Researcher: A phenylalanine lies midway along a strand at this site on the target, demethylmenaquinone methyltransferase from Betaproteobacteria. The starting design is a 66-residue minibinder.

Target sequence: MTVHDQPYRQSSLLRLSYSLIAPLYDAVIERPMRRARQQSLRALPTDASKRVLISGVGTGLDLPWLPAMHHYTALDFNPAMLARAKPRSEKMGVQFVLGDSMALPFPNEHFDHVILHLIVAVVPEPQRCLSEAARVLKPGGTIILFDKFLQPQQRAPMRRLFNVVTRCFATRMDVVFEEVLRSTPELEVLSDTPMLGSGWFRGILLRKSADQSLN

Starting binder: MERTVDFEYEGRDYRLTMRLEIIEDEIWEVYTLRRDGKPVLVLMIPFNGNFEENARKVLDTYGIDL

Folding the sequences together gives this model.
């Protein structure tokens, strides 16, 4: 998805259409997205302080809704994104890490919880993103995942939706969660909740099995 | 402007370097932890001048307990 595909194609009507669509987009997309994000984050426990990774924090839209009691590490590849996230973190302790969600710079079994909001479907290798989250997660810990995924049986209808949505977002529209999960068998699905777009966006809670041995 | 600490942990040689950088019009302390010469963690901390405390945060974030 390209910043390079600038709208140099001159049309007064096309430019007018963007102006009319932007307020509707905010009302139709941004508010429901915020609510879905808040609901997904309710999976974090509040009974004890935990070590929590936010892989792919972006500008920190999750940060205002996080319980303040945990120790957060927020990772993004772009230093400008981390800098823009800082104002949203000022009432809580957040360690900002510049890094790649497909090659996390943390030891095995370091975090109690990992948040993967809107990151798995945007990286080149979704399988690596998920497997790295599982690697740094303690046995019995959880991954809190919110993203858009194709259902296996819905591929044909989603092609038409792909064309419309990809013009609005720089994101991958062909990621099937069940195929991504196959690469990380130590994760089990605890819940899988439709959130937006008749289940196009899903809130998925995963748990890392209590492994007897990690050689 | 640049501060460096060298140490050994579990048989590996580490080097922690701090540089000041301006990112989005603010001053940041950018810490790079290297293990055997290779960068393994980069932590960004808003400028506060507390090198020793910030270095501990880097080590804790990476999982080194000194």
């Amino acid at each position: 998805m390209t910043v390079h595909d600038q709208p140099y194609r001159q049309s007064s009507l096309l430019r007018l259409s963007y102006s009319l669509i932007a307020p509707l987009y905010d009302a139709v997309i941004e508010r429901p997205m915020r609510r879905a994000r808040q609901q997904s984050l309710r999976a974090l426990p509040t009974d004890a302080s935990k070590r929590v990774l936010i892989s792919g924090v972006g500008t920190g839209l999750d940060l205002p809704w996080l319980p303040a009691m945990h120790h957060y590490t927020a990772l993004d590849f772009n230093p400008a994104m981390l800098a823009r996230a800082k104002p949203r973190s000022e009432k809580m302790g957040v360690q900002f890490v510049l890094g790649d969600s497909m090659a996390l710079p943390f030891p095995n079994e370091h975090f109690d919880h990992v948040i993967l909001h809107l990151i798995v479907a945007v990286v080149p290798e979704p399988q690596r993103c998920l497997s790295e989250a599982a690697r740094v997660l303690k046995p019995g810990g959880t991954i809190i995942l919110f993203d858009k995924f194709l259902q296996p049986q819905q591929r044909a209808p989603m092609r038409r939706l792909f064309n419309v949505v990809t013009r609005c977002f720089a994101t991958r529209m062909d990621v099937v969660f069940e195929e991504v999960l196959r690469s990380t068998p130590e994760l089990e699905v605890l819940s899988d909740t439709p959130m937006l777009g008749s289940g196009w966006f899903r809130g998925i809670l995963l748990r890392k099995s209590a492994d007897q041995s990690l050689n | 402007m640049e501060r460096t600490v060298d140490f050994e942990y579990e048989g590996r040689d580490y080097r922690l370097t701090m540089r000041l950088e301006i990112i989005e019009d603010e001053i940041w302390e950018v810490y790079t932890l290297r293990r055997d010469g290779k960068p393994v963690l980069v932590l960004m901390i808003p400028f506060n001048g507390n090198f020793e405390e910030n270095a501990r945060k880097v080590l804790d974030t990476y999982g080194i307990d000194l």

How does the binder meet that phenylalanine?

Modeller: Every structure and outcome here is a computed prediction, with no measurement behind it. The binder's fourth strand runs along the target's, with backbone hydrogen bonds from binder Met44 to that residue, Phe96, and from binder Val42 to target Leu98. On one side, binder Ile23, Glu24, Glu26 and Trp28 meet the target helix spanning Pro79 to Lys86. On the other, the binder's helix reaches target Arg51, Gln95 and His110.

Researcher: What does K57S, in the binder's helix, do in the first round?

Modeller: Its predicted effect is strongly negative. Lys57 rests against target Gln95, while the much shorter serine hardly reaches it. That lost packing may contribute, though it is a small change for so large a drop. The starting design remains the current lead.

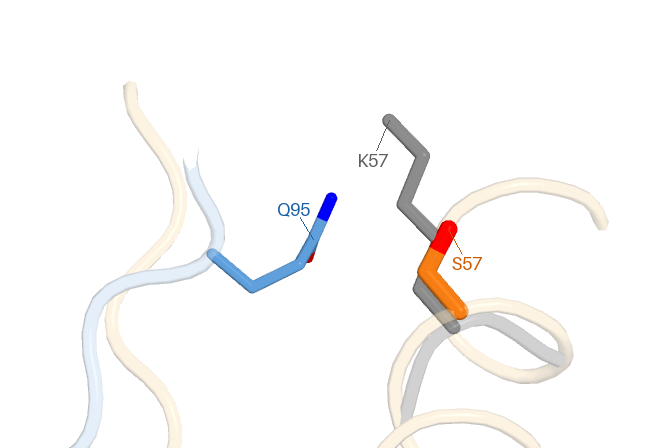
K57S beside target Gln95, with the old side chain in gray, the new one in orange and target residues in blue. Here and below, any dashes link polar atoms that lie close in one sampled model; a bond that most other predictions lack is treated as absent in the text.

Researcher: And V42H together with T61L?

Modeller: The pair scores below the current lead and is dropped. His42 keeps valine's backbone bond and packing with target Leu98. Leu61 gains contact with target Thr73, Gln95 and Phe106, but the backbone hydrogen bond to target His110 disappears. Binder Leu43 also loses target Val97, and binder Lys57 loses Gln95. The larger side chains may disturb their neighbors, but neither swap can be singled out.

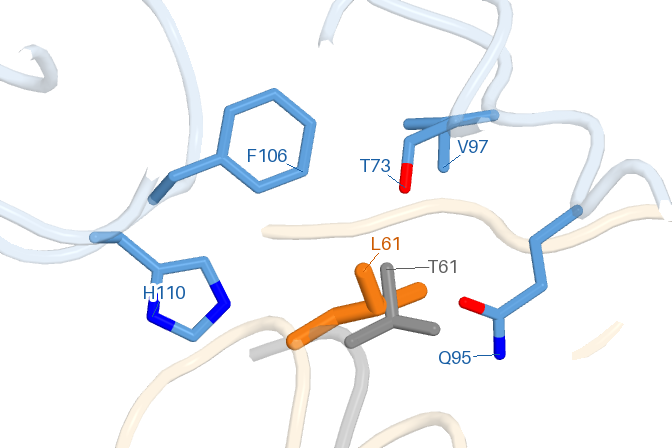
T61L among target Thr73, Gln95, Val97, Phe106 and His110.

Researcher: How does L43Y fare on the fourth strand?

Modeller: It is disfavored by the calculation. Leu43 lies across target Gln95, Phe96 and Val97. Tyrosine adds a hydrogen bond to Gln95 but gives up Phe96, and binder Lys57 again loses Gln95. The ring may be too bulky here for the new bond to compensate, so leucine stays.

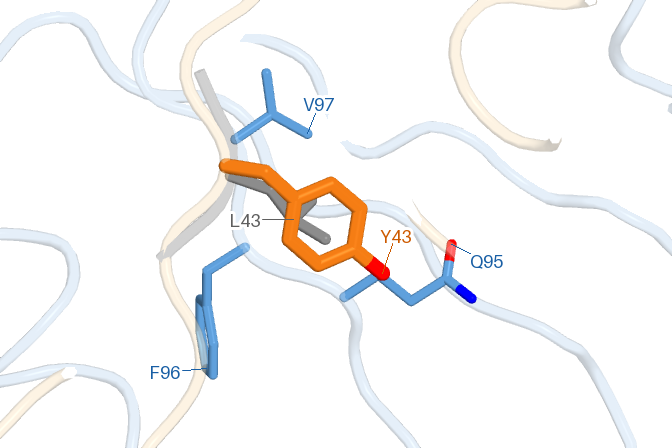
L43Y opposite target Gln95, Phe96 and Val97.

Researcher: What about L41Y, earlier on that strand?

Modeller: It scores far below the current lead. Leu41 nestles against target Val97 and Pro105, a nonpolar patch well suited to an aliphatic side chain. With tyrosine, no reliable bound arrangement emerges. A long, rigid ring might not fit, but there are no new contacts to check that against.

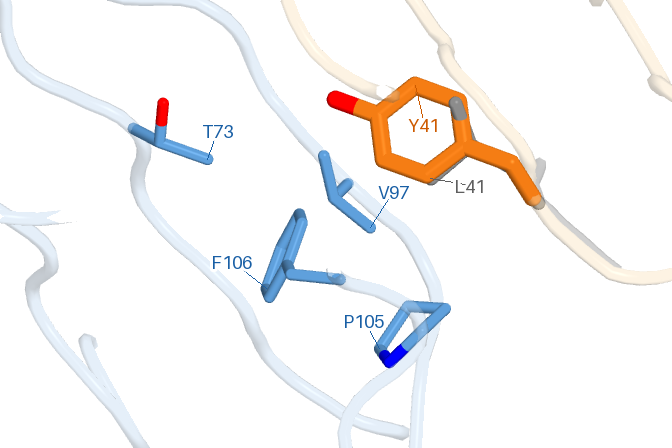
L41Y laid onto the earlier design's pose, near target Thr73, Val97, Pro105 and Phe106.

Researcher: Suppose V42K and L43I come together.

Modeller: The predicted effect is negative by a wide margin. The original pair covers the target strand from Gln95 to Leu98, whereas the variant cannot be placed with confidence. A charged lysine beside the target's nonpolar Leu98 is a plausible cause, although this round cannot separate the swaps. Neither is kept.

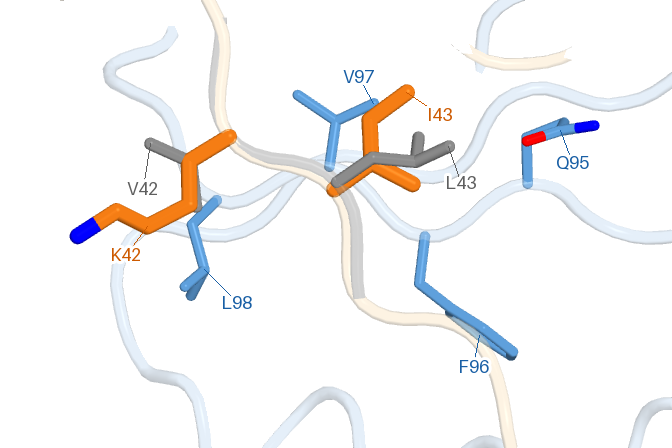
V42K and L43I with target Gln95, Phe96, Val97 and Leu98.

Researcher: What comes of M44F with T61V?

Modeller: The calculation heavily disfavors them. Phe44 retains methionine's contacts with target Pro79 and Leu82 and its backbone bond to Phe96, and adds Leu98. Val61 preserves the bond to target His110 and picks up Gln95 and Phe106. However, binder Glu24 loses target Ala80, and binder Leu43 loses Val97. The added packing may come at the cost of fit elsewhere, though the contacts do not show which swap is responsible.

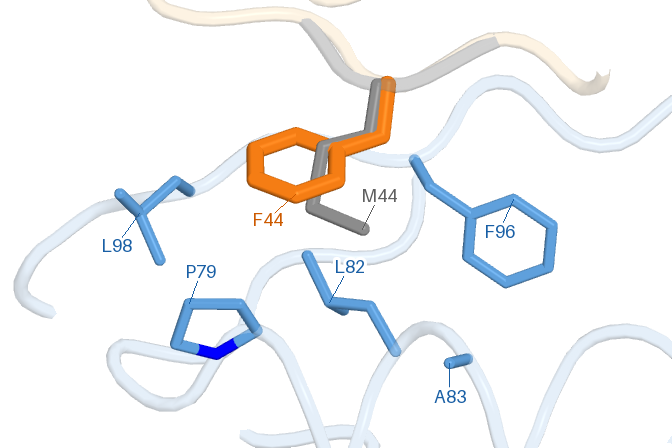
M44F near target Pro79, Leu82, Ala83, Phe96 and Leu98.

Researcher: And M44G alone?

Modeller: That also falls far below the current lead, with no dependable pose. Glycine removes the side chain that touches target Pro79 and Leu82. It also makes the backbone more flexible just where it bonds to target Phe96, so packing and strand pairing could both suffer. Methionine stays.

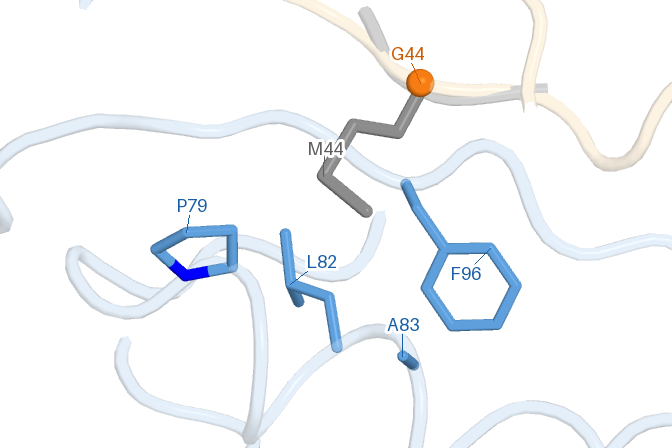
M44G laid onto the earlier design's pose, with target Pro79, Leu82, Ala83 and Phe96.

Researcher: How does the loop swap E24W turn out?

Modeller: It has a large negative predicted effect. Glu24 lies against target Ala80, Ala83 and Arg84 and forms a salt bridge with the arginine. Tryptophan still touches Ala80 and Arg84 and hydrogen-bonds to the Ala80 backbone, but loses Ala83 and the charge pairing. An acid seems to suit this positively charged helix better than a neutral ring.

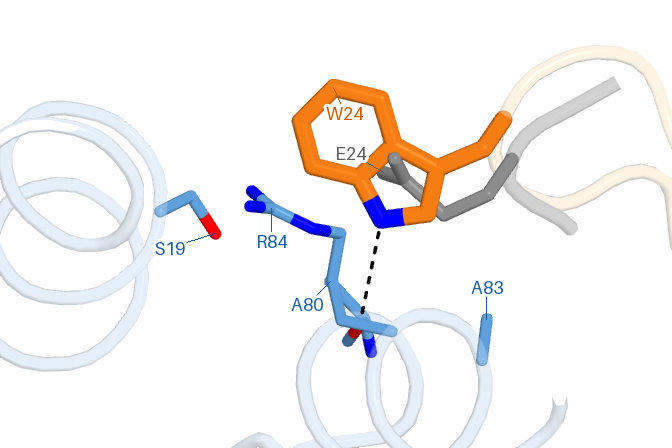
E24W with target Ser19, Ala80, Ala83 and Arg84.

Researcher: What happens with V42S and L43R?

Modeller: They are strongly disfavored by the calculation, which finds no convincing placement. Serine offers target Leu98 less nonpolar surface than valine does, and arginine puts a charge where leucine covered target Val97. Either could matter. The starting design is still the current lead.

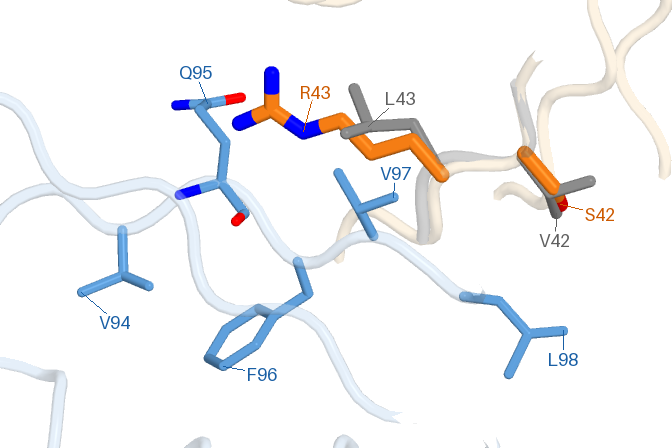
V42S and L43R laid onto the earlier design's pose, along target Val94 to Leu98.

Researcher: And L43I combined with K57S?

Modeller: The predicted effect is about neutral, so the current lead stands. Ile43 holds target Gln95 and Val97 but not Phe96, and Ser57 now hydrogen-bonds to Gln95. Since K57S alone scores so poorly, its effect evidently depends on position 43. Isoleucine may let Gln95 settle within the serine's reach.

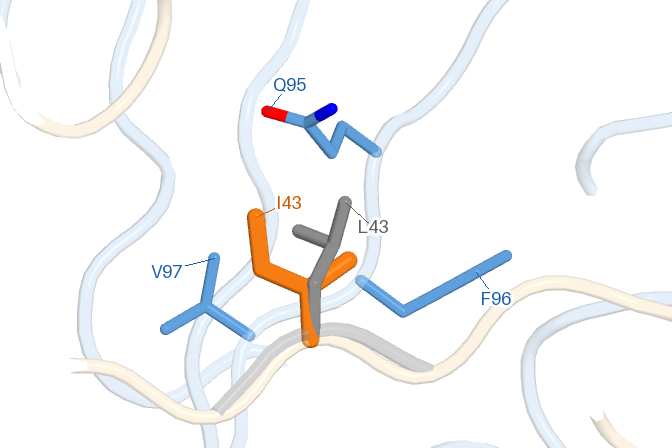
L43I against target Gln95, Phe96 and Val97.

Researcher: What do P39V and V42I give, both on the fourth strand?

Modeller: Together they score above the current lead and replace it. Neither proline nor valine at position 39 touches the target consistently. Ile42, like valine, packs against target Leu98 and bonds to its backbone. The contacts therefore leave the gain unexplained. Isoleucine may cover Leu98 more fully, or replacing proline may regularize the strand, and the credit cannot be divided.

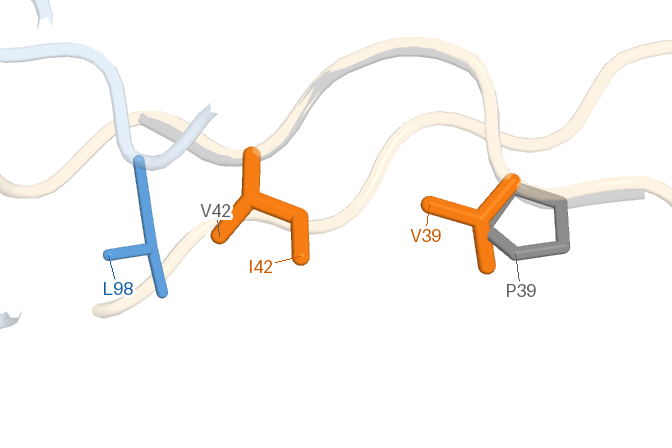
V42I and P39V, shown with target Leu98.

Researcher: On that background, what does L43F do?

Modeller: The calculation disfavors it sharply, and it is discarded. In the current lead, Leu43 touches target Gln95 and Val97. Phenylalanine does the same, and binder Thr61 gains contact with target Phe106. Those contacts do not account for the drop, but together with tyrosine's result it suggests that an aromatic ring fits poorly here.

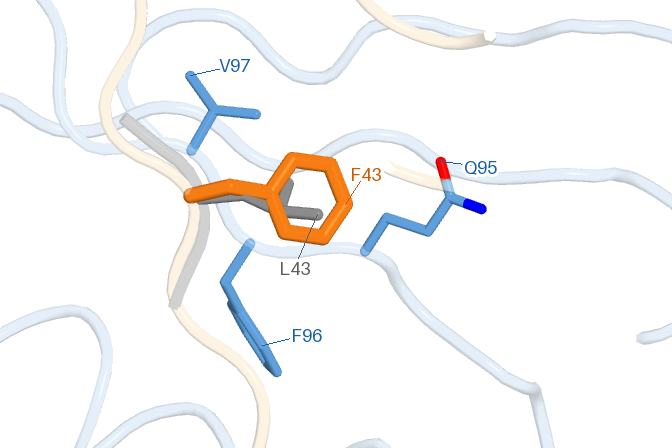
L43F facing target Gln95, Phe96 and Val97.

Researcher: How about K57T?

Modeller: It scores roughly level with the current lead and is not adopted. Threonine packs against target Gln95 as lysine does, and binder Leu43 regains target Phe96. A positive charge thus seems unnecessary at position 57. Both neutral outcomes with swaps here preserve some interaction with Gln95.

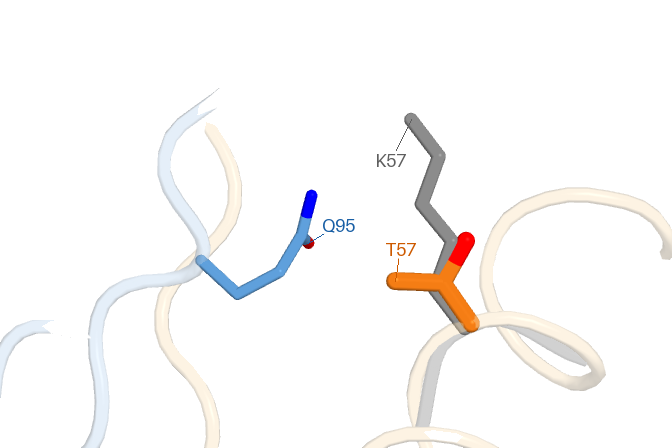
K57T next to target Gln95.

Researcher: And I42L with P46S?

Modeller: The calculation shows no real preference, so neither carries forward. Leu42 keeps the backbone bond and packing with target Leu98, while Ser46 only grazes the target's Lys86, which proline rests against. Binder Glu24 loses packing with target Arg84, and binder Leu43 with Gln95. These losses appear tolerable, unless one swap offsets the other.

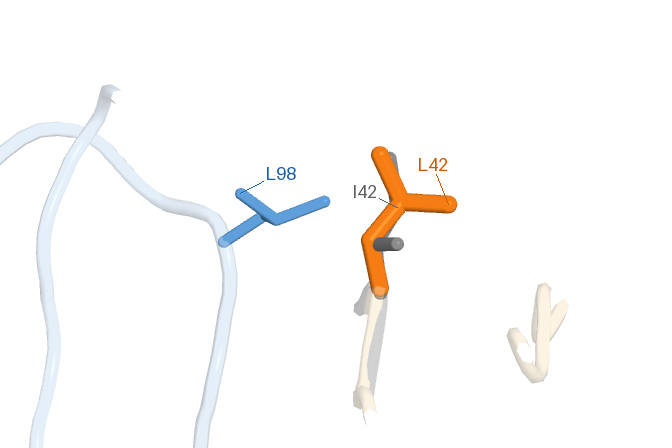
I42L alongside target Leu98.

Researcher: What is the result of E24Y with D60L?

Modeller: The predicted effect is heavily negative. Glu24 contacts target Ala80, Ala83 and Arg84, but tyrosine retains only Arg84. In the binder's helix, Asp60 forms a salt bridge with target Arg51, whereas leucine merely brushes His110. Removing two acids near target arginines probably hurts, though their shares are unknown. Both acids stay.

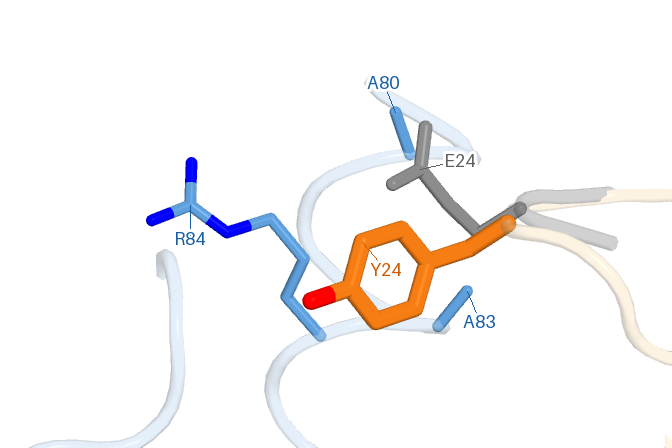
E24Y by target Ala80, Ala83 and Arg84.

Researcher: What does L43Q do?

Modeller: It is favored by the calculation and becomes the current lead. Glutamine keeps leucine's packing on target Val97 and turns the contact with target Gln95 into a hydrogen bond, although binder Lys57 no longer touches Gln95. Tyrosine bonds to that residue too, so the advantage probably lies in offering a polar partner on a slim, flexible side chain.

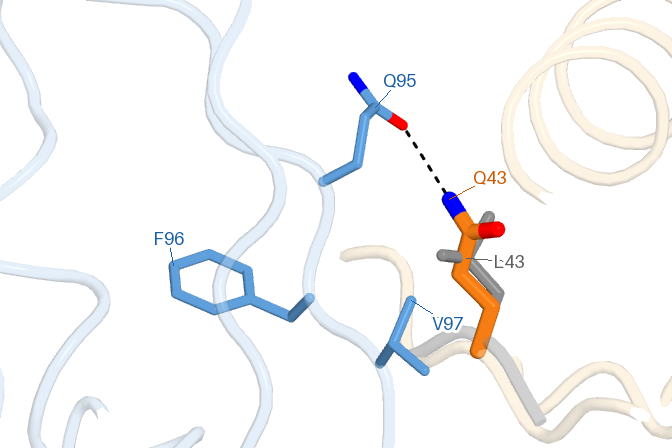
L43Q with target Gln95, Phe96 and Val97.

Researcher: Which design comes out best overall?

Modeller: The one carrying P39V, V42I and L43Q. It scores far above the start, and its interface is predicted with confidence.

Final binder: MERTVDFEYEGRDYRLTMRLEIIEDEIWEVYTLRRDGKVVLIQMIPFNGNFEENARKVLDTYGIDL

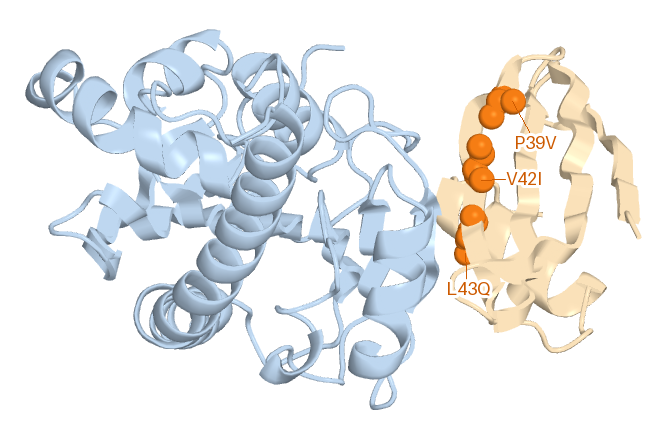
The final complex, with the target in pale blue, the binder in pale orange and side chains that differ from the start as orange spheres.

Researcher: So what does this target want from a binder?

Modeller: The predictions favor a strand whose positions 42 and 44 make backbone hydrogen bonds with target Leu98 and Phe96. Along it, they favor leucine at 41 against target Val97 and Pro105, a branched aliphatic residue such as isoleucine at 42, glutamine at 43 for target Gln95, and methionine at 44 against target Pro79 and Leu82. Valine at 39 accompanies the gain with isoleucine, but its own role is unresolved.

Around that strand, the favored design keeps three acids: Glu24 for target Arg84, Glu26 for Lys86 and Asp60 for Arg51. Binder Ile23, Trp28 and Pro46 pack on the target helix, Thr61 bonds to target His110, and Tyr62 rests on Pro105. Several of these are never varied, so their importance is untested.

The calculations argue against aromatic rings at 24, 41 and 43, glycine at 44, and serine at 57 beside Leu43. Positive charges at 42 or 43, phenylalanine at 44, nonpolar swaps at 61 and removal of Asp60 also look unfavorable, though each appears only in combination with another swap.